Researcher: The target is an ATP-grasp fold RimK-type domain-containing protein from Campylobacter.

Target sequence: MLLIATCKAYKEGNAALKNLQKRLENLHFQCELKAWQEINVKNLASNTLILPLAVWDYSLEYANFLHFLNELEKKKIHILNPSEILKMNADKSYLKILEKANLPIIPSVIFKQNELFDLNQIPFEKAVIKPLVGQSGNGVRFLEQKTPTKAEFPHGALIQPFIESVEELGEFCLIFFGGKFAYAIHRQTQKDWRANSNYGVKISPLKNPHKAYINLALKALKALNSSNLLYARVDLLPQKNGDAFINEVELIEPSLYFDFCENSLDEFIKNLLPFYQKANC

Starting binder: MELTPQEAADFLVELIRAVAPEMEFDLGEEPAPGMIQVAARNPDGELLYFRLPLAAIQAIYEAKRAGASDEDLARRKDEAMEEMRTKPGY

Structure prediction before any mutation:
Amino acid sequence: MLLIATCKAYKEGNAALKNLQKRLENLHFQCELKAWQEINVKNLASNTLILPLAVWDYSLEYANFLHFLNELEKKKIHILNPSEILKMNADKSYLKILEKANLPIIPSVIFKQNELFDLNQIPFEKAVIKPLVGQSGNGVRFLEQKTPTKAEFPHGALIQPFIESVEELGEFCLIFFGGKFAYAIHRQTQKDWRANSNYGVKISPLKNPHKAYINLALKALKALNSSNLLYARVDLLPQKNGDAFINEVELIEPSLYFDFCENSLDEFIKNLLPFYQKANC
Amino acid sequence: MELTPQEAADFLVELIRAVAPEMEFDLGEEPAPGMIQVAARNPDGELLYFRLPLAAIQAIYEAKRAGASDEDLARRKDEAMEEMRTKPGY
């Protein structure tokens, strides 16, 4: 049985995940969508495979989410990506692993959960503060707006310079299935709202991305010791000189943009089948 | 009345269509905690995502129920969208 884990506010996931469910059912797999908070791990069949593709609120219930992962481990229920990878990726401290591997992350200062904020350490003129455990831009702001507190950042904080190139060049999202590059997406914020309505975040295919970007993303995945990944998204901030920063590596609940490539669902399922066969042994 | 995520997405589509009737709306993309996102295609086939906090959409909806003009609703939507554009990490 395949179980796509969703969340309380969005128990049915989204259209893309319902299409994935339908495609899987047409291939004669049992596939259900269920909020991760409502999954009773003790009652799961041993051959269940969980895909946490819509756990969009795990950071708001982080202690409960970690407990959920621990219960899966105790009962030996398979989850993809693997539970240890999810735990590592949920905390943005993973960026320090990339830094130690000499990969170009955005310069980062981390204050862990129990550390006092020492703003004298911050060498950035225009700084952004982010929760270490956070999703979808929640809690992200300019540092100068107000002094941060432990109540605002209960799991610690990440402070980075604002990367101004994002306004001109946007962000490149590289998507991998089974450790192999599948396709890339360009995200560009629009600054001018006018009557002709070309505003919002423009999403477009990034056709034939330069191999250097793909190689950088592969190095990031390798540095995170990620040999058993079903899916990954590596978000890059391109620079005018042709370099890029690694912004994020998303291994839990990334948007995979299935709507942009007609074969993307089939390619995802092709990479899923070997893992599902192992769970059924 | 408290909007469900789908009702909020439908209302956001209505607000966008009021100023951009040529847009074709696709099924929504992934939700996020407290966020509503809708996908639209312009006549050139470009895909655009519009994203607002559910609370912002709810407030505009309450203004509509209280009798706010279409012009005031459009202004409130534009202000909410501009606020989203100016946030880091949008």
């Amino acid at each position: 049985m395949l179980l796509i884990a969703t969340c309380k506010a969005y128990k049915e996931g989204n259209a893309a995940l319902k299409n994935l469910q339908k495609r899987l059912e047409n291939l004669h797999f049992q596939c259900e969508l269920k909020a991760w908070q409502e999954i009773n791990v003790k009652n799961l069949a041993s051959n269940t495979l969980i895909l946490p593709l819509a756990v969009w609120d795990y950071s708001l219930e982080y202690a409960n989410f970690l407990h959920f992962l621990n219960e899966l481990e105790k009962k030996k229920i398979h989850i993809l990506n693997p539970s240890e990878i999810l735990k590592m990726n949920a905390d943005k401290s993973y960026l320090k692993i990339l830094e130690k591997a000499n990969l170009p992350i955005i310069p980062s200062v981390i204050f862990k959960q129990n550390e006092l904020f020492d703003l004298n350490q911050i060498p950035f003129e225009k700084a952004v503060i982010k929760p270490l455990v956070g999703q979808s831009g929640n809690g992200v702001r300019f540092l100068e707006q107000k002094t941060p507190t432990k109540a605002e950042f209960p799991h610690g904080a990440l402070i980075q310079p604002f990367i101004e190139s994002v306004e001109e060049l946007g962000e490149f999202c590289l998507i991998f299935f089974g450790g192999k590059f599948a396709y890339a997406i360009h995200r560009q914020t629009q600054k001018d709202w006018r009557a002709n309505s070309n505003y919002g975040v423009k999403i477009s295919p990034l056709k034939n991305p330069h191999k250097a970007y793909i190689n950088l993303a592969l190095k990031a995945l390798k540095a995170l010791n990620s040999s058993n990944l079903l899916y990954a998204r590596v978000d890059l901030l391109p620079q005018k000189n042709g370099d890029a920063f690694i912004n994020e590596v998303e291994l839990i609940e990334p948007s995979l943009y299935f709507d942009f490539c007609e074969n993307s669902l089939d390619e995802f399922i092709k990479n899923l089948l070997p893992f599902y066969q192992k769970a059924n042994c | 009345m408290e909007l469900t995520p789908q009702e909020a997405a439908d209302f956001l589509v209505e607000l966008i269509r009021a100023v951009a009737p040529e847009m074709e709306f696709d099924l929504g993309e992934e939700p996020a905690p407290g966020m509503i996102q809708v996908a639209a295609r312009n006549p050139d086939g470009e895909l655009l995502y519009f994203r607002l906090p559910l609370a912002a959409i709810q407030a505009i909806y309450e203004a509509k129920r209280a009798g706010a003009s279409d012009e005031d609703l459009a202004r409130r939507k534009d202000e909410a969208m501009e606020e989203m554009r100016t946030k880091p990490g949008y």

Modeller: All structures and binding outcomes discussed here are computed predictions, not experimental measurements.

Researcher: The first round edits a binder loop with Met23Leu+Glu30Lys+Pro31Lys. Met23 has no stable contact, Glu30 hydrogen-bonds to the backbone of target Ser255, and Pro31 rests against target Tyr10, Asn14 and Trp56. In what direction, if any, would binding move?

Modeller: Upward, by prediction, so this becomes the parent. The binder shifts, with both lysines against target Trp56 and Lys31 also against Tyr10, while Leu23 finds no steady partner. No single edit can take the credit.

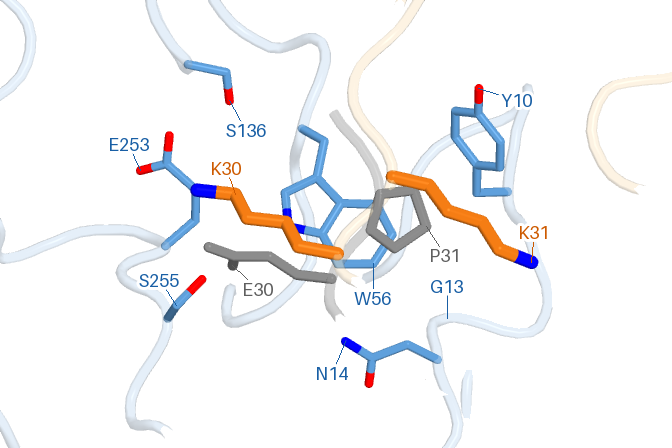
Glu30Lys+Pro31Lys near target Tyr10, Trp56 and Ser255, with old side chains gray, new ones orange and target residues blue. These views use one predicted model apiece and draw its polar contacts as dashes; the description keeps to bonds found in a majority of the models.

Researcher: Binder Glu22 forms a salt bridge with target Arg194, Ala32's backbone bonds to target Tyr10, and Arg41 bonds to target Asp259's backbone. Does Glu22Asn+Ala32Phe+Arg41Tyr gain or lose affinity?

Modeller: Neither; predicted affinity is about unchanged, and the parent stays. Phe32 reaches target Leu60, Gln135, Ser136 and Asn138, while the other two positions disengage. New packing may offset the lost polar bonds.

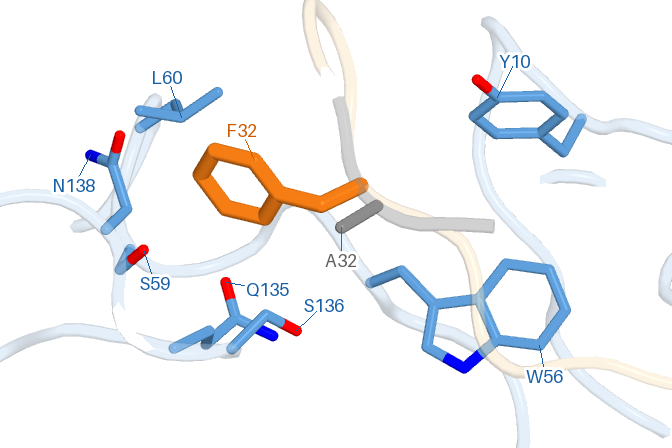
Ala32Phe with target Tyr10, Leu60, Gln135 and Asn138.

Researcher: Pro33, in the binder's loop, lies against target Asp57 and Leu60. Does Pro33Phe make it stick better?

Modeller: No, modelled binding is worse. Phe33 keeps target Leu60 and trades Asp57 for Gln135 and Asn138. The loop may need proline's rigidity or compactness, so Pro33 stays.

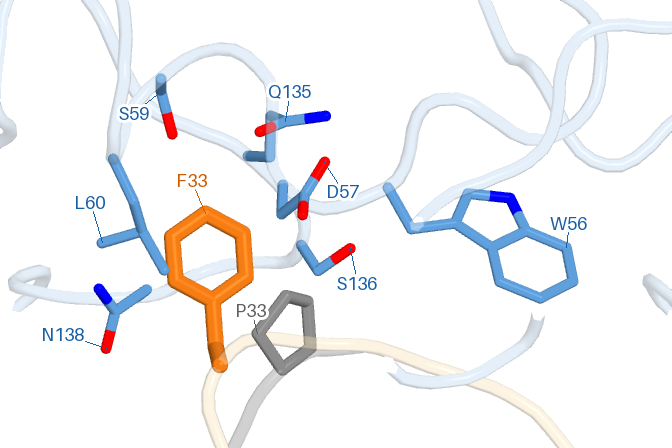
Pro33Phe with target Asp57, Leu60, Gln135 and Asn138.

Researcher: In the binder's third helix, Met81 touches target Tyr199 and Arg85 has no regular partner. Would Met81Phe+Arg85Tyr tighten or loosen the grip?

Modeller: Neither, the predictions suggest, so the parent stands. Phe81 still meets target Tyr199. Tyr85 adds packing and hydrogen bonds to the target backbone at Gln190, Tyr199 and Gly200, while binder Pro88 loses target Val140. Extra contacts need not bring a net benefit.

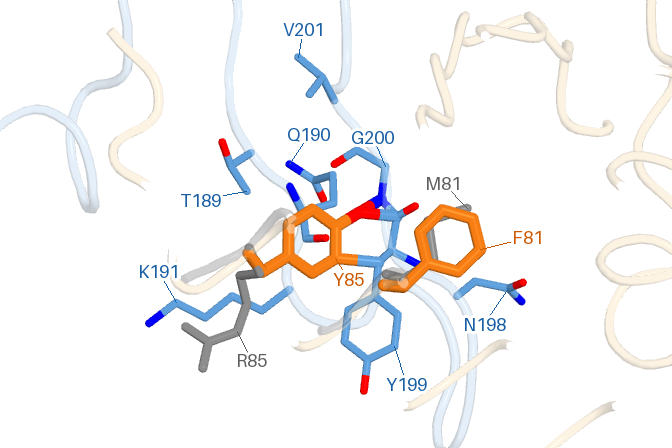
Met81Phe+Arg85Tyr with target Gln190, Tyr199 and Gly200.

Researcher: Tyr49, on the binder's second strand, pairs backbones with target Val201 and leans on Ile203 and Tyr257. Which way, if any, would Tyr49Glu move binding?

Modeller: Upward in the model, giving a new parent. Glu49 keeps the backbone pairing and target Ile203, and adds a salt bridge to target Arg187. Matching that positive charge probably outweighs losing the aromatic ring.

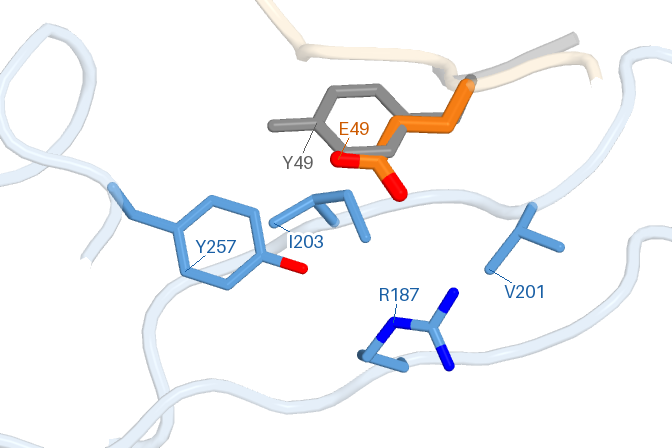
Tyr49Glu with target Arg187, Val201, Ile203 and Tyr257.

Researcher: Glu49Trp replaces that partner of target Arg187. Tell me whether it gains or loses affinity.

Modeller: It loses predicted affinity, so Glu49 stays. Trp49 holds the backbone pairing and touches target Ile203 and Tyr257, as tyrosine did, but the salt bridge is gone. Charge seems to matter more than bulk here.

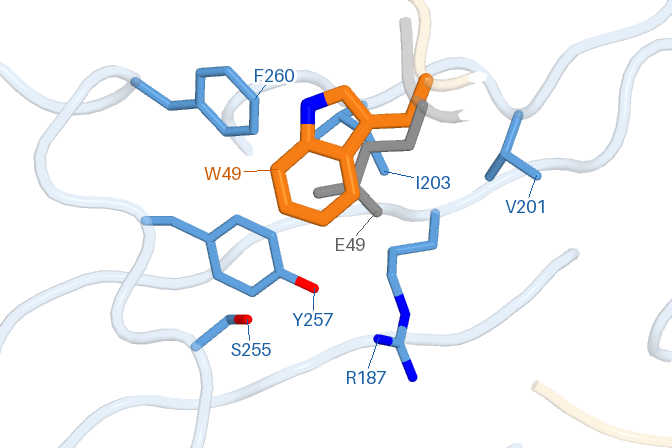
Glu49Trp with target Arg187, Ile203 and Tyr257.

Researcher: Lys87, in the binder's tail, only grazes target Phe142 and Gln145. Does Lys87Ile improve binding?

Modeller: Yes, it is predicted to, and it joins the parent. Ile87 settles against target Val140, although binder Pro88 loses target Val128 and Phe142. A hydrophobic side chain probably suits this nonpolar patch better than lysine.

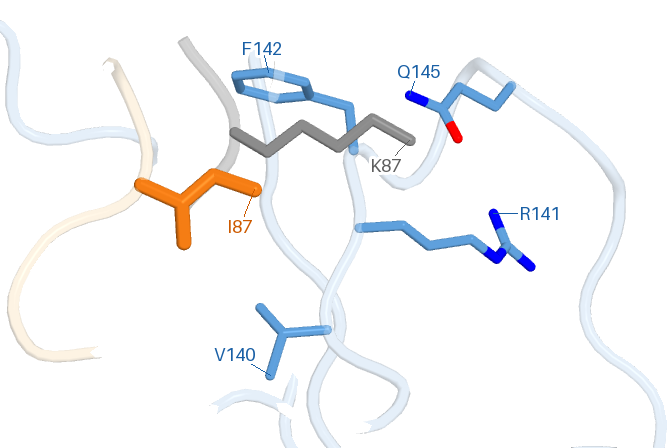
Lys87Ile with target Val140, Phe142 and Gln145.

Researcher: Binder loop residue Glu29 brushes target Asn14, while Glu49 bridges to target Arg187 and now hydrogen-bonds to Tyr257. Would Glu29His+Glu49Val tighten or loosen the grip?

Modeller: Loosen it, by prediction, so neither is kept. His29's backbone bonds to target Asn14. Val49 retains the strand pairing but loses both polar side-chain interactions. That loss is the likely cause, though this round does not isolate it.

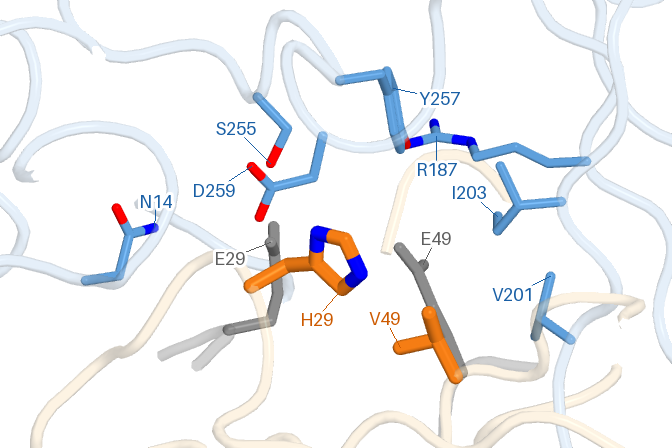
Glu29His+Glu49Val with target Asn14, Arg187 and Tyr257.

Researcher: Glu49Pro+Glu83Lys changes that same strand residue, plus a third-helix glutamate that hydrogen-bonds to target Gln145. In what direction, if any, would binding move?

Modeller: Sharply downward in the predictions, and the parent stays. No reliable bound arrangement emerges, so new contacts are unknown. Proline lacks both the charge and a backbone amide hydrogen, and could disrupt pairing with target Val201. Glu83Lys may also contribute.

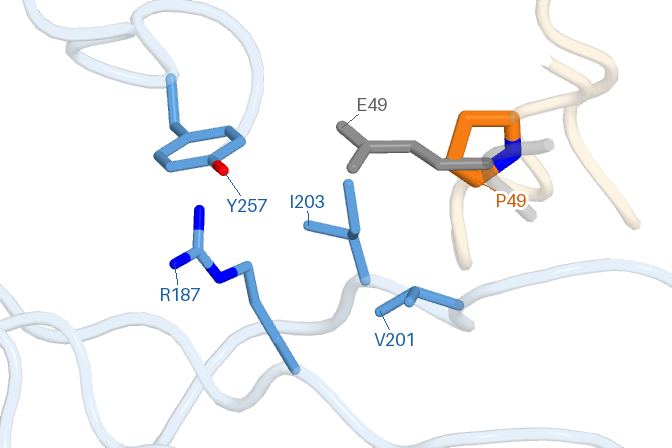
Glu49Pro with target Arg187, Val201 and Ile203.

Researcher: In this parent, binder Lys31 only skims target Trp56. Does Lys31Gly gain or lose affinity?

Modeller: Neither; computed affinity is about the same, and Lys31 remains. Gly31 lightly touches target Tyr10 and Trp56, and the lysine side chain apparently contributes little in this setting.

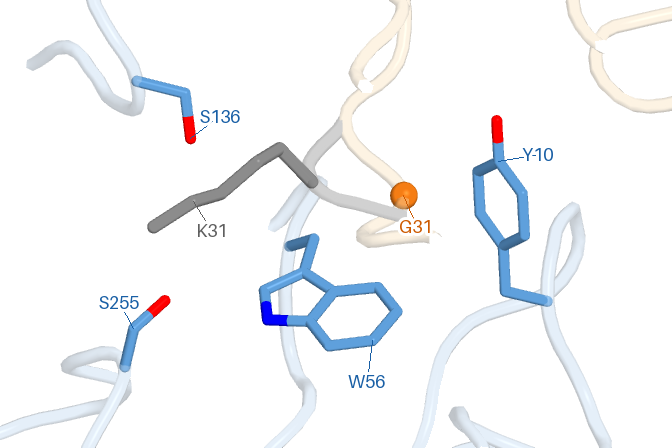
Lys31Gly with target Tyr10 and Trp56.

Researcher: Binder Ala32 has faint contact with target Tyr10, Trp56 and Ser136. Met35, on the first strand, covers target Ser136, Gly137 and Asn138. Does Ala32Gly+Met35Leu make the binder stick better?

Modeller: Yes, predicted binding improves, and both edits carry forward. Gly32 makes only light contact, Leu35 rests on target Gly137 and Asn138, and binder Lys31 gains a backbone hydrogen bond to target Tyr10. Glycine may let the loop settle, or leucine may fit better; their effects cannot be separated.

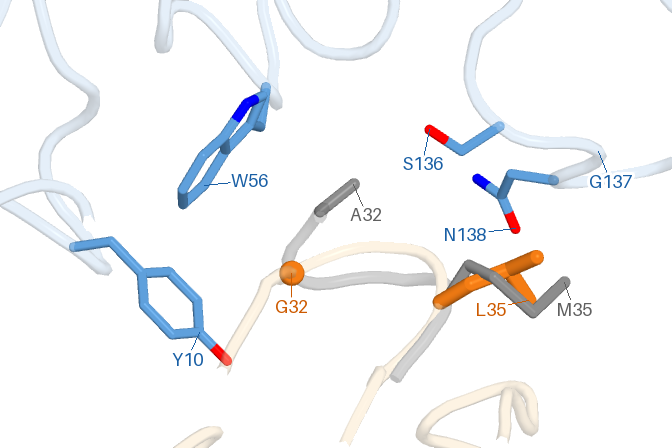
Ala32Gly+Met35Leu with target Tyr10, Trp56, Gly137 and Asn138.

Researcher: Binder Met81 still lies against target Tyr199. Would Met81Gln tighten or loosen the grip?

Modeller: Loosen it, in the model, so Met81 stays. Gln81 meets target Asn198 instead, and binder Glu22 loses its salt bridge to target Arg194. The tyrosine ring seems to prefer a nonpolar neighbour, consistent with phenylalanine being tolerated earlier.

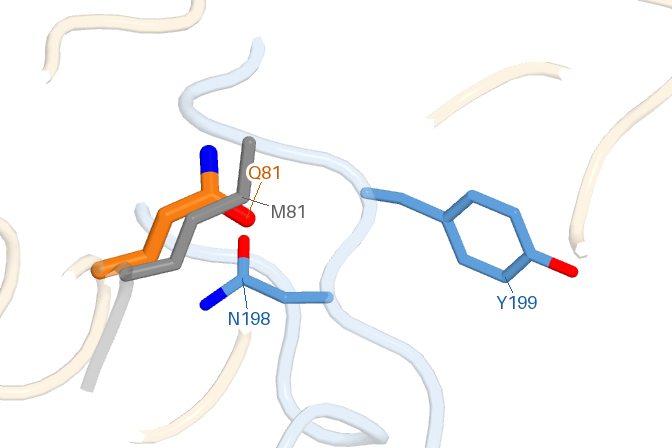
Met81Gln with target Asn198 and Tyr199.

Researcher: Binder Glu46, on the second strand, forms a salt bridge with target Lys202. Helical Glu82 touches target Ser197 and bonds to Asn198's backbone, and Ile87 contacts target Gly137 and Val140. Which way, if any, would Glu46Leu+Glu82Leu+Ile87Val move binding?

Modeller: Far downward, by prediction, so all are dropped. The binder shifts: Leu46 touches target Lys202 without a salt bridge, Leu82 disengages, and Val87 keeps only target Val140. Losing polar anchors plausibly hurts, but the blame may be shared.

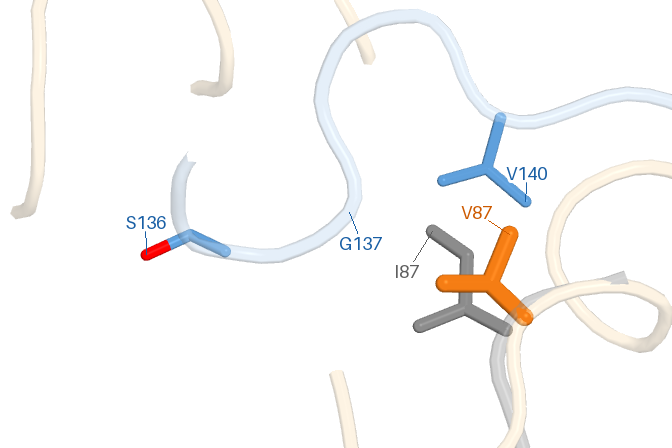
Ile87Val with target Ser136, Gly137 and Val140.

Researcher: Ile16, in the binder's first helix, hydrogen-bonds through its backbone to target Tyr199. Tell me whether Ile16Met gains or loses affinity.

Modeller: It loses a great deal of predicted affinity, so Ile16 stays. Met16 has no lasting target contact, and binder Arg85 loses target Phe162 and its salt bridge to Glu167. Methionine has the same backbone, so the contacts alone do not explain this; the binder's own packing may be disturbed.

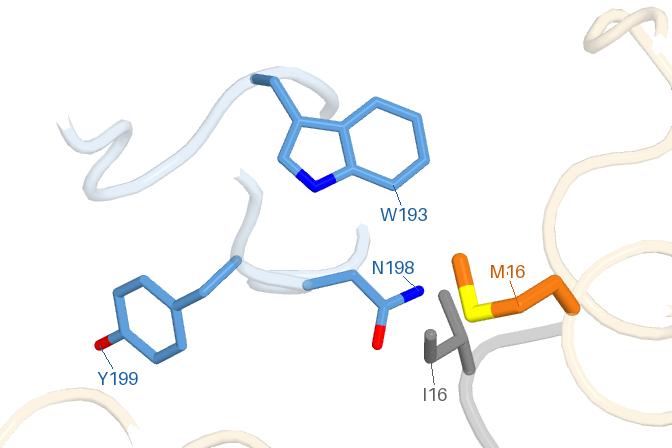
Ile16Met with target Trp193, Asn198 and Tyr199.

Researcher: Arg51, on the binder's second strand, bonds to target Ser136's backbone but sits near the similarly charged target Arg187. Would Arg51Trp tighten or loosen the grip?

Modeller: Loosen it, the model predicts, so Arg51 stays. Trp51 lies against target Arg187 and Val201, but the Ser136 bond disappears, as does binder Lys31's bond to target Tyr10. Those losses may outweigh any relief from repulsion.

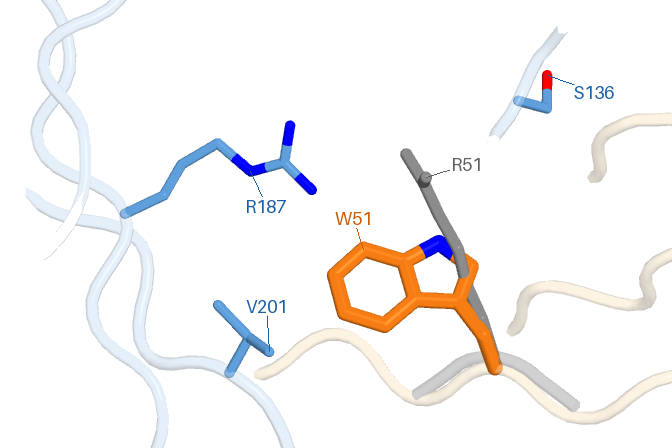
Arg51Trp with target Ser136, Arg187 and Val201.

Researcher: Which design is best overall?

Modeller: The one carrying Met23Leu+Glu30Lys+Pro31Lys+Ala32Gly+Met35Leu+Tyr49Glu+Lys87Ile, which is predicted to bind far better than the start.

Its sequence: MELTPQEAADFLVELIRAVAPELEFDLGEKKGPGLIQVAARNPDGELLEFRLPLAAIQAIYEAKRAGASDEDLARRKDEAMEEMRTIPGY

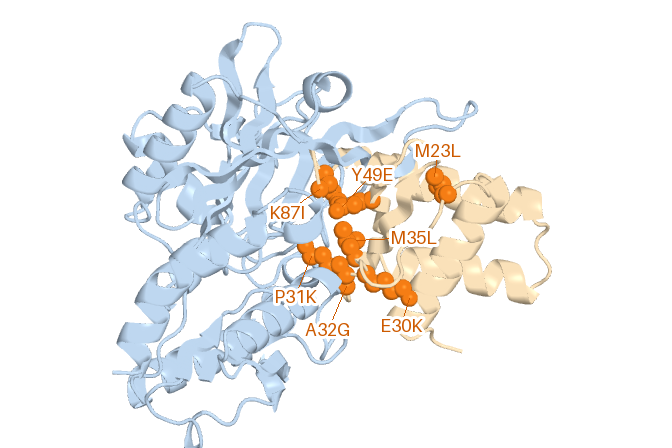
The whole final complex, with the target pale blue, the binder pale orange and side chains that differ from the start as orange spheres.

Researcher: What does this target want from a binder?

Modeller: The predictions favor a strand whose residues 47 and 49 pair backbones with target Ile203 and Val201, with glutamate at 49 facing target Arg187. They also favor nonpolar side chains at 87 and 81, against target Val140 and Tyr199 respectively, and keeping binder Ile16, Pro33 and Arg51.

Support is less direct, coming from combined edits, for Glu46 opposite target Lys202, Glu82 beside target Asn198, and the revised loop with Gly32 and nearby Leu35.

The predictions argue against uncharged residues at binder position 49, probably proline above all, and against trading salt bridges or hydrogen bonds for hydrophobic bulk. No round that introduces a phenylalanine, tyrosine or tryptophan improves modelled binding.